# Editing a nanobody against the sulfurtransferase TusB

An aspartate on one helix of archaeal sulfurtransferase TusB, with an arginine close by, marks a site that continues across neighbouring strands and loops. Every structure and change in binding described here is computed, not measured.

Target sequence: MPKSAFIILKSPQELDPTHTMKRFADSKDASAILLEDGVYQALVDGPSRKLKESAHEVLVSKEDLEARGFGPSDLKAGSAVEYADIVDCIMERTERTITV

Starting nanobody: QVQLQESGGGLVQAGGSLRLSCAASGRTRRLRTMGWFRQAPGKEREFVAAVRLRSGSTYYADSVKGRFTISRDNAKNTVFLQMNSLKPEDTAVYYCAGRDYLNPPDTEEEYDYWGKGTQVTVSS

Predicted structure:
Amino acid sequence: MPKSAFIILKSPQELDPTHTMKRFADSKDASAILLEDGVYQALVDGPSRKLKESAHEVLVSKEDLEARGFGPSDLKAGSAVEYADIVDCIMERTERTITV
Amino acid sequence: QVQLQESGGGLVQAGGSLRLSCAASGRTRRLRTMGWFRQAPGKEREFVAAVRLRSGSTYYADSVKGRFTISRDNAKNTVFLQMNSLKPEDTAVYYCAGRDYLNPPDTEEEYDYWGKGTQVTVSS
Repeated sequence: MPKSAFIILKSPQELDPTHTMKRFADSKDASAILLEDGVYQALVDGPSRKLKESAHEVLVSKEDLEARGFGPSDLKAGSAVEYADIVDCIMERTERTITV
Repeated sequence: QVQLQESGGGLVQAGGSLRLSCAASGRTRRLRTMGWFRQAPGKEREFVAAVRLRSGSTYYADSVKGRFTISRDNAKNTVFLQMNSLKPEDTAVYYCAGRDYLNPPDTEEEYDYWGKGTQVTVSS
């Protein structure tokens, strides 16, 4: 399966993105990119565990995380990254991008 | 298919300094994180420092903050660990580690590539 970046913009109350992620990629081929309210997926135990099981890396926008009053130490999954790391994932490390 | 080679270990008196180097070779274009772990005799391997090669972001264990500095030379695929104000407690085998992806930098299970280690001994 092609290496896929999944852009996740919605909170866990709005969406469980792992259903779509599992349909289009094995976890070894999936990168999750959390932007906007999608950063909340990595701040709650249940959703965070599902993301870790569904993707081999989870990238959380540091800017969007901090704008909501959180820091990297609050993450239960993934790591806070700069925008350059997100661009690298999309442009250099994956073959397609899917907004969930 | 990334090989990591540490250098710069040795014996130093307490209060002294050492600079460790880790050179990466092989398929290094995918490499995104490099870091250092250490293991003292009878102890578990522990995180020391890491750098993200694209953004330059650095991370340190609390026990070394202010004393150790990690840096990179991307043109040479090399990272350095400048260790100042060394203490006997810093005595350990230091391992270079690398990863093609971005996950928490202090989680040793996430690293794909490991060097053989270099001994650092800090005498009283």

Numbering runs sequentially along each chain, without an antibody scheme. The nanobody's CDR1 and CDR2 loops reach that aspartate, Asp88, while CDR3 lies by the target's His56, Glu57 and Leu59. Each design edits the current lead, initially the starting nanobody, and is compared with it.

## Isoleucine in place of Thr107

What does this edit do to the predicted strength of the complex? It strengthens it greatly, and this design becomes the current lead. Neither side chain at this CDR3 position touches the target steadily, so contacts leave the gain unexplained.

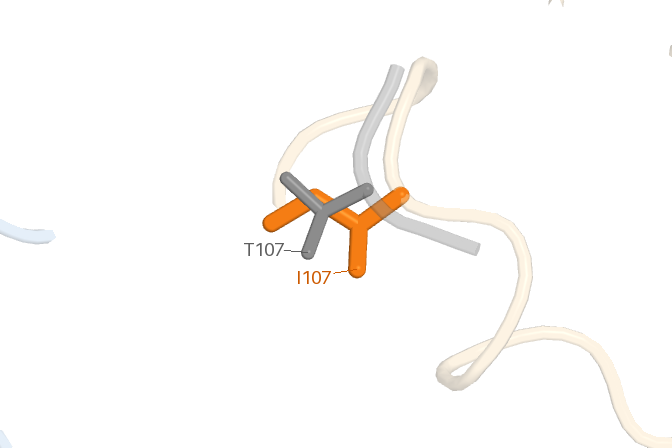
Isoleucine in place of Thr107, with the old side chain gray, the new one orange and no target residue (otherwise blue) close enough to draw. The close-ups each come from a single predicted structure, whose polar contacts are dashed; some don't hold up in repeat predictions, and the text doesn't count them.

## Isoleucine in place of Arg54

Is isoleucine here favourable for predicted binding? Yes, and it is kept. The CDR2 arginine forms a salt bridge with target Asp88, whereas isoleucine rests against both Ala84 and Asp88. A close nonpolar fit on this helix may be worth more than the charge pair.

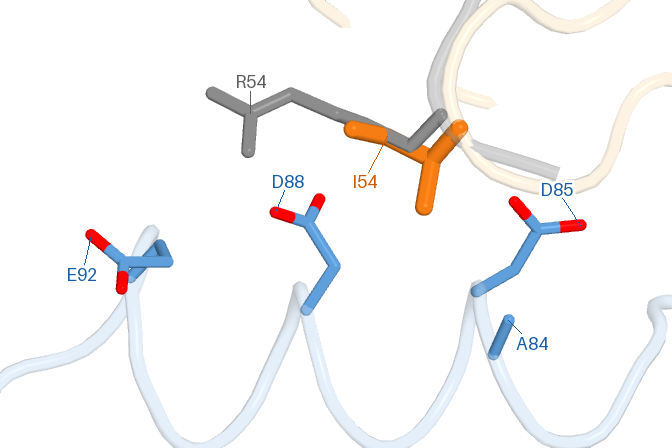
Isoleucine in place of Arg54, beside target Ala84, Asp85 and Asp88.

## Proline in place of Asp106

Does proline push predicted affinity up or down? Far down, and the current lead stands. Asp106 has no steady target contact, yet the edit leaves no reliable pose. Proline may restrict the shape of CDR3.

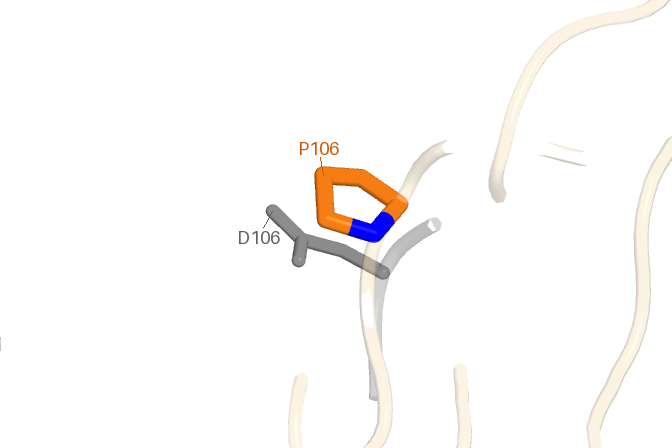
Proline in place of Asp106, with no target residue within drawing range.

## Leucine in place of Asp100

What happens to modelled binding with leucine here? It is roughly unchanged, and the edit is not kept. Both CDR3 side chains only graze target Arg93, so the negative charge seems to contribute little.

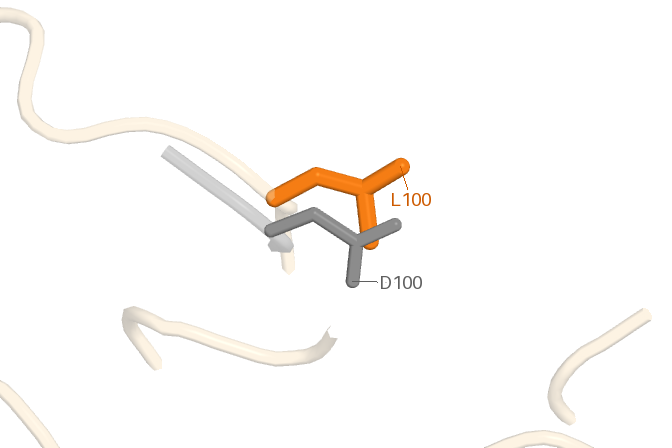
Leucine in place of Asp100, with no target residue near enough to show.

## Lysine in place of Arg52

Does lysine improve predicted binding, or is it a liability? It is a liability, so arginine stays. Both CDR2 residues hydrogen-bond to target Ser79 and the Ala80 backbone. The nanobody's Pro104 loses its packing against Ser79, but that does not clearly explain the decline.

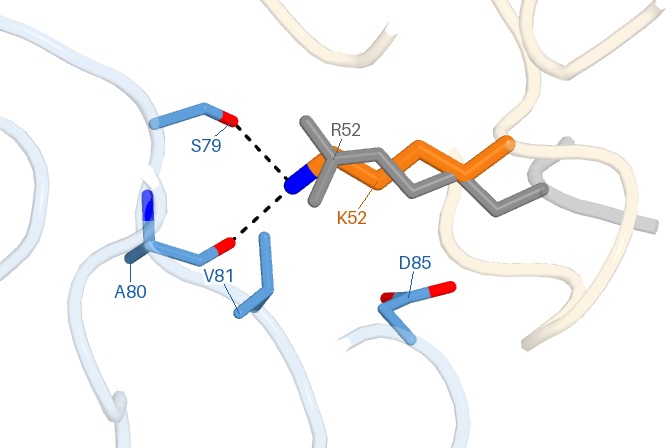
Lysine in place of Arg52, beside target Ser79, Ala80 and Val81.

## Phenylalanine in place of Leu102

What does phenylalanine do to the complex's computed strength? It weakens it greatly and is dropped. The CDR3 leucine lies against target Leu59 and Asp85, with backbone hydrogen bonds to Glu57 and Ser79. The ring adds contact with Val81 and Arg93, but both bonds vanish, as do the nanobody's Arg52 bond and Pro104 packing at Ala80 and Ser79 respectively. Its bulk probably displaces the loop.

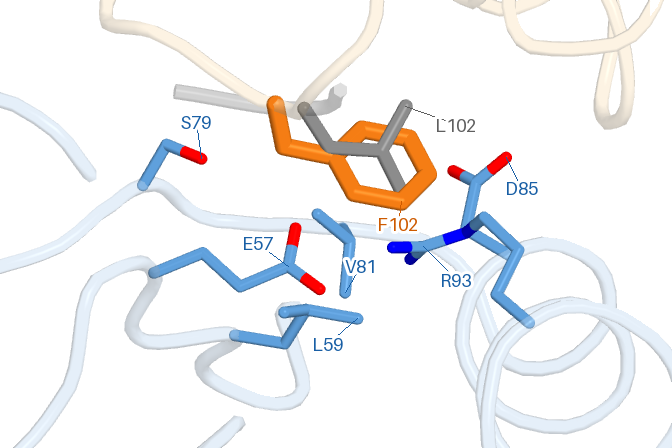
Phenylalanine in place of Leu102, among target Glu57, Leu59, Ser79, Val81, Asp85 and Arg93.

## Lysine in place of Arg32, tyrosine in place of Ser55, glutamate in place of Ser57 and serine in place of Asn103

Are these edits favourable for predicted binding? No, strongly unfavourable, and none is kept. In the current lead, Arg32 pairs with target Asp88 and Ser55 hydrogen-bonds to Asp85, while the other two positions only brush the surface. The new design has no dependable pose, and no single edit can be blamed.

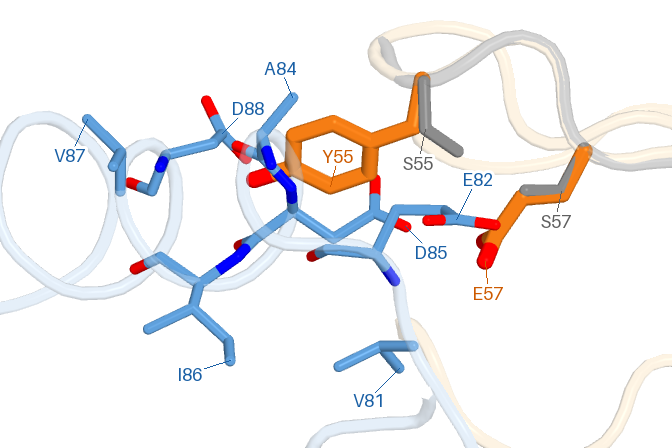
Tyrosine in place of Ser55 and glutamate in place of Ser57, overlaid on the earlier pose near target Glu82, Asp85 and Asp88.

## Aspartate in place of Asn103

Which way does aspartate move expected affinity? Down, so it is discarded. The CDR3 asparagine lightly touches target His56, Glu57, Val58 and Ser79. Aspartate puts a negative charge near Glu57, which probably repels it.

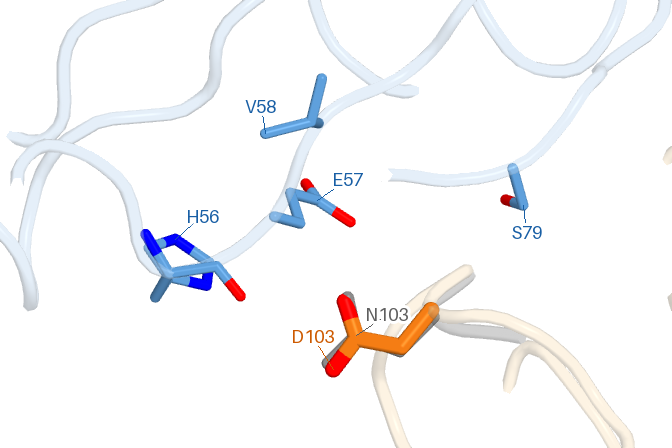
Aspartate in place of Asn103, beside target His56, Glu57 and Ser79.

## Phenylalanine in place of Ser57

What happens to predicted binding with this ring in CDR2? It gets weaker, and serine stays. Serine just skims target Glu82, while phenylalanine packs against Lys62, Ala80 and Glu82. The nanobody's Tyr59 takes over Arg52's bond to the Ala80 backbone, and its Pro104 loses packing against Ser79. The added contact apparently fails to repay this rearrangement.

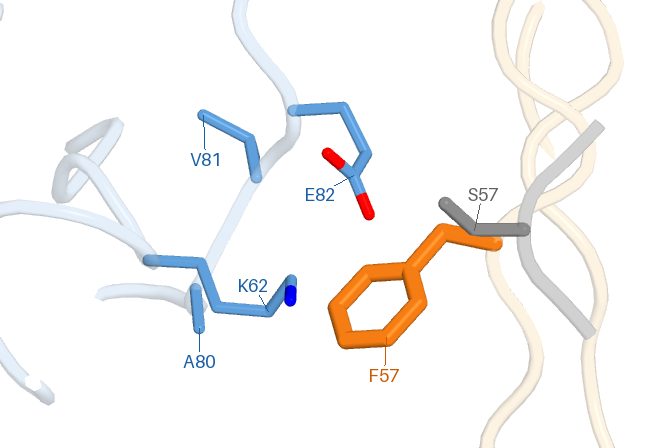
Phenylalanine in place of Ser57, beside target Lys62, Ala80 and Glu82.

## Asparagine in place of Ser55

Does asparagine help modelled binding, or is it a liability? It is a severe liability and is dropped. The CDR2 serine nestles against target Glu82 and hydrogen-bonds to Asp85. Asparagine gives no credible pose, suggesting that only a small side chain fits.

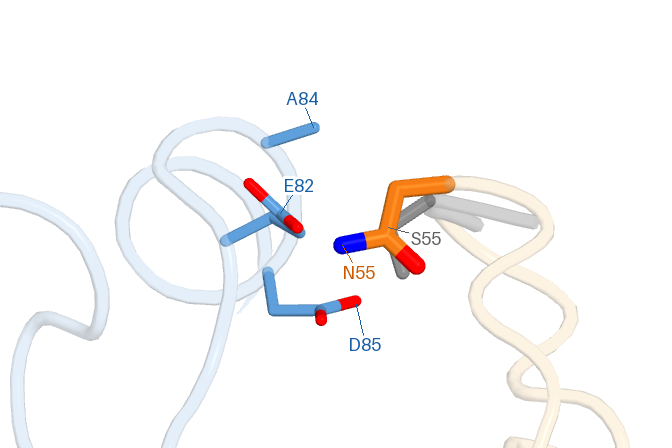
Asparagine in place of Ser55, overlaid on the earlier pose near target Glu82, Ala84 and Asp85.

## Leucine in place of Ile54

What does leucine do to the complex's predicted strength? It weakens it sharply, so isoleucine stays. Leucine still meets target Asp88 but loses Ala84, and the nanobody's Ser55 loses its hydrogen bond to Asp85. The two are isomers, so isoleucine's branch near the backbone probably makes the difference.

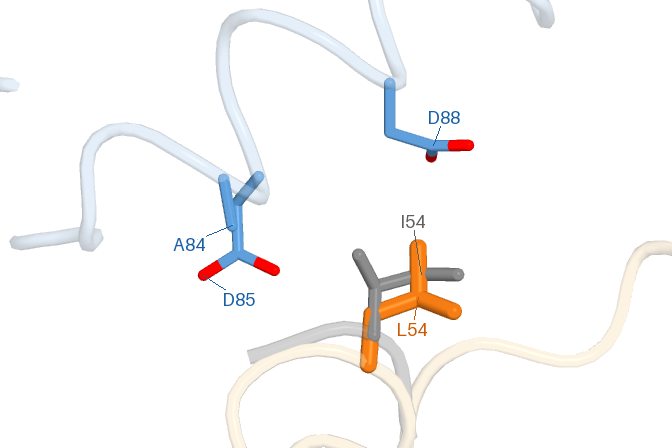
Leucine in place of Ile54, beside target Ala84, Asp85 and Asp88.

## Leucine in place of Arg32

Is this CDR1 edit favourable for computed binding? No, it is very unfavourable and is discarded. Arginine lies against target Asp88 and Arg93, forming a salt bridge with the first despite the like charge of the second. Leucine cannot form that bridge, and the pose becomes uncertain.

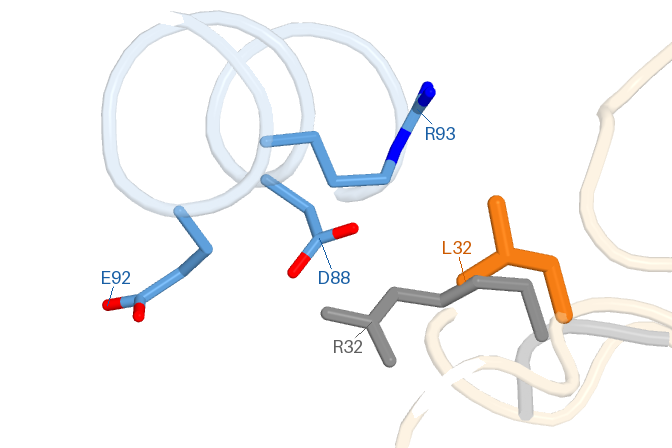
Leucine in place of Arg32, beside target Asp88, Glu92 and Arg93.

## Arginine in place of Tyr101

Does arginine send predicted affinity up or down? Neither direction, it seems, and tyrosine stays. The CDR3 tyrosine rests on target His56 and Glu57, and arginine on Glu57 alone. The ring appears dispensable.

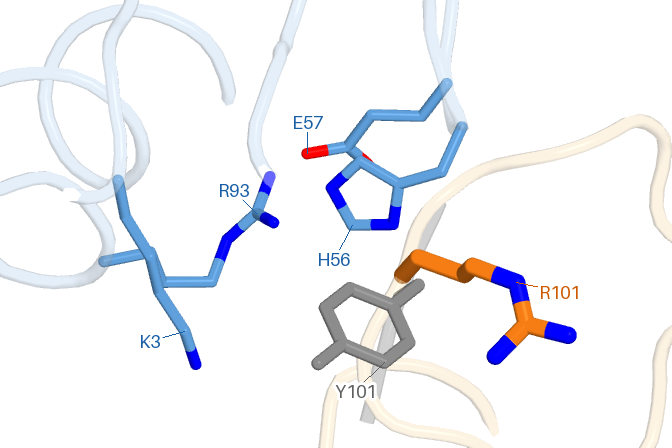
Arginine in place of Tyr101, near target His56 and Glu57.

## Tyrosine in place of Arg32

What happens to expected binding with tyrosine here? It gets much weaker, and the current lead holds. No trustworthy pose emerges. Like leucine, tyrosine lacks the charge to pair with target Asp88, so bulk and a hydroxyl seem poor substitutes.

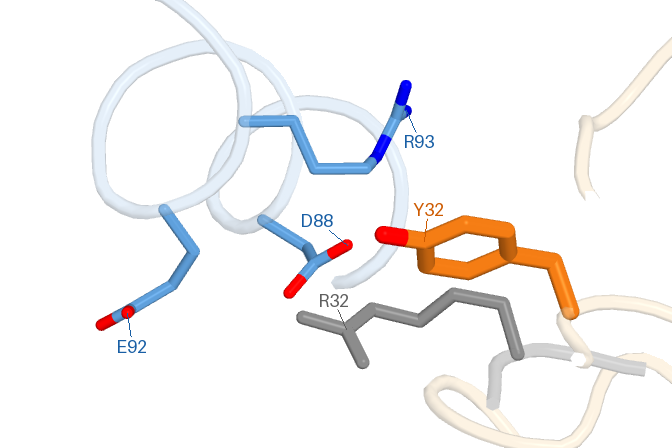
Tyrosine in place of Arg32, beside target Asp88, Glu92 and Arg93.

## Serine in place of Arg29 and Arg30, tyrosine in place of Arg52 and threonine in place of Tyr59

Do these edits improve predicted binding, or hinder it? They improve it, and all four enter the current lead. The CDR1 positions have no steady target contact before or after, and threonine gives up a faint touch on target Ala80. The new Tyr52 keeps the hydrogen bond to target Ser79 and trades the Ala80 bond for packing against Val81, while the nanobody's Pro104 eases off Ser79. Ring against valine is a plausible benefit, but the credit belongs to the group.

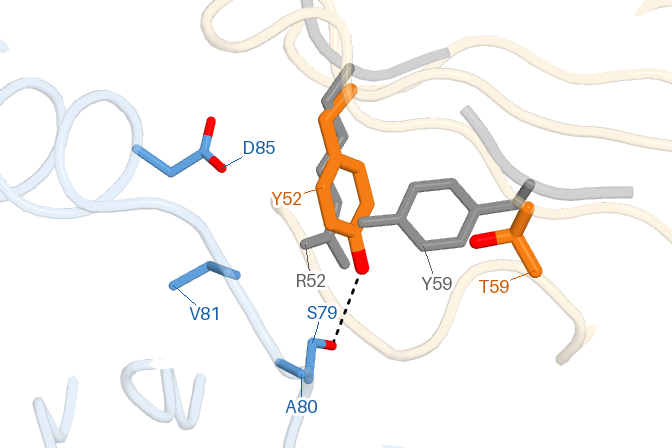
Tyrosine in place of Arg52 and threonine in place of Tyr59, near target Ser79, Ala80 and Val81.

## Proline in place of Asn103

What does this proline do to the complex's modelled strength? It strengthens it and is kept. Asparagine, by now bonded to the target's His56 backbone, gives way to a proline whose backbone hydrogen-bonds to Ser79. The nanobody's Tyr101 and Leu102 both let go of target Glu57. Proline may hold CDR3 in a shape suited to Ser79.

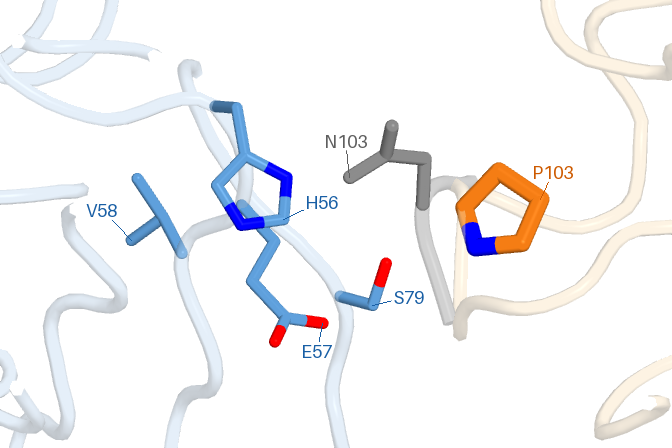
Proline in place of Asn103, beside target His56, Glu57 and Ser79.

## Histidine in place of Pro104

Is histidine favourable for predicted binding? No, markedly unfavourable, so proline stays. Pro104 only grazes target Gly78 and Ser79, and histidine actually gains a backbone hydrogen bond to Ser79. Contacts do not explain the loss, though CDR3 may need proline's rigidity here.

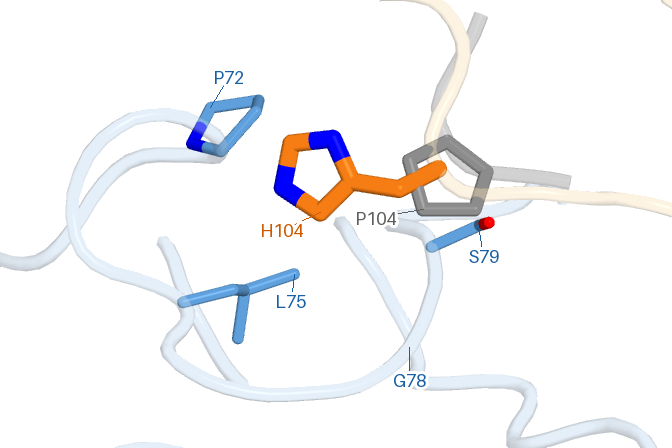
Histidine in place of Pro104, near target Gly78 and Ser79.

## Histidine in place of Tyr52 and Tyr101, tryptophan in place of Leu102 and leucine in place of Pro104

Do these edits push computed affinity up or down? Steeply down, and none is kept. The original residues cover target Val81, His56 and Leu59, and their replacements yield no reliable pose. Crowding at 102 and a looser loop at 104 would fit earlier designs, but neither is isolated here.

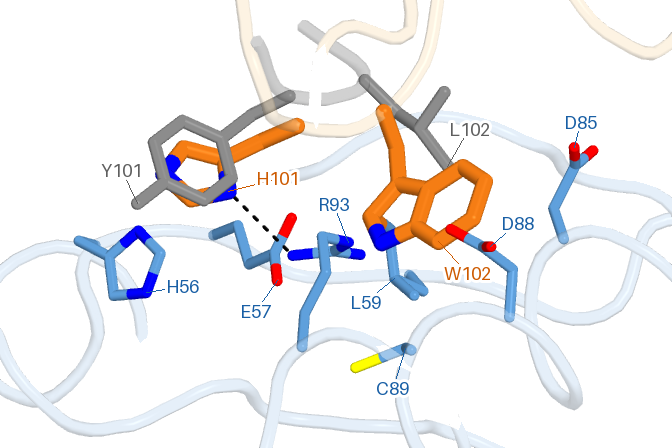
Tryptophan in place of Leu102 and histidine in place of Tyr101, near target His56, Leu59, Asp85 and Arg93.

## Isoleucine in place of Arg32, asparagine in place of Tyr52 and Ser55, and threonine in place of Leu102

What happens to predicted binding with this set? It gets far weaker, and the current lead remains. The edits remove side chains that meet target Asp88, Val81, Asp85 and Leu59, and no convincing pose survives. Asparagine at 55 already disrupts the model alone, so the others cannot be judged separately.

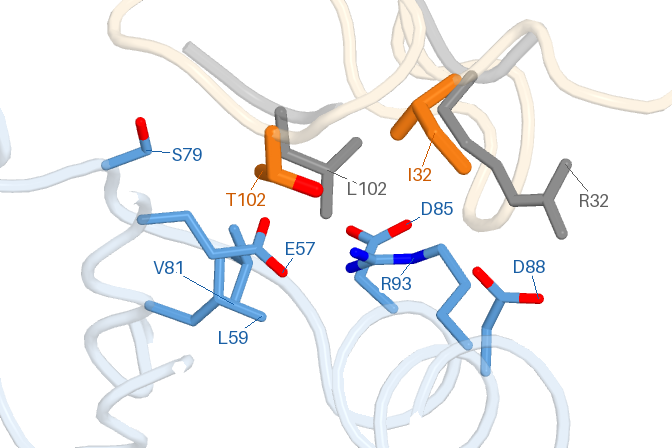
Threonine in place of Leu102 and isoleucine in place of Arg32, overlaid on the earlier pose near target Leu59, Val81, Asp88 and Arg93.

## What the predictions favour against TusB

The best design carries Ser29, Ser30, Tyr52, Ile54, Thr59, Pro103 and Ile107. It is predicted to bind far better than the start, with a confidently modelled interface.

Final nanobody: QVQLQESGGGLVQAGGSLRLSCAASGRTSSLRTMGWFRQAPGKEREFVAAVYLISGSTTYADSVKGRFTISRDNAKNTVFLQMNSLKPEDTAVYYCAGRDYLPPPDIEEEYDYWGKGTQVTVSS

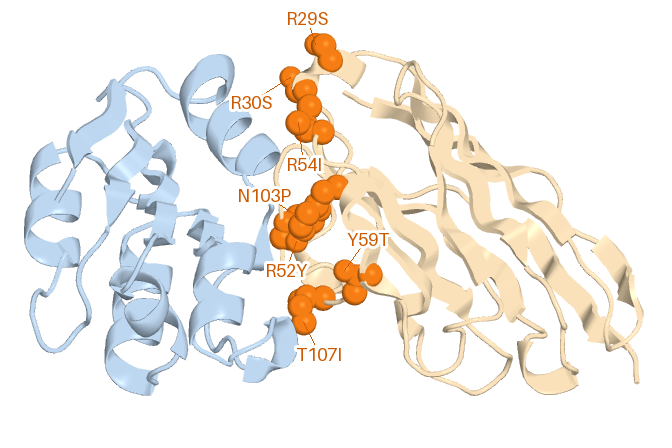
The final complex, with the target pale blue, the nanobody pale orange and side chains that differ from the start as orange spheres.

On the target's helical side, the predictions favour arginine at nanobody position 32 to pair with Asp88, isoleucine at 54 against Ala84, and a small serine at 55 bonding to Asp85. Along the strands, they favour leucine at 102 against target Leu59 and Val81, with the backbones of 102 and 103 bonding to Ser79. Tyr52 also covers Val81, though its benefit is not isolated. Prolines suit 103 and 104, isoleucine helps at 107 without steady contact, and 100 and 101 each tolerate the single edit tried.

The predictions argue against uncharged residues at 32, lysine at 52, leucine at 54, larger side chains at 55, rings at 57 or 102, a negative charge at 103 near target Glu57, and proline at 106.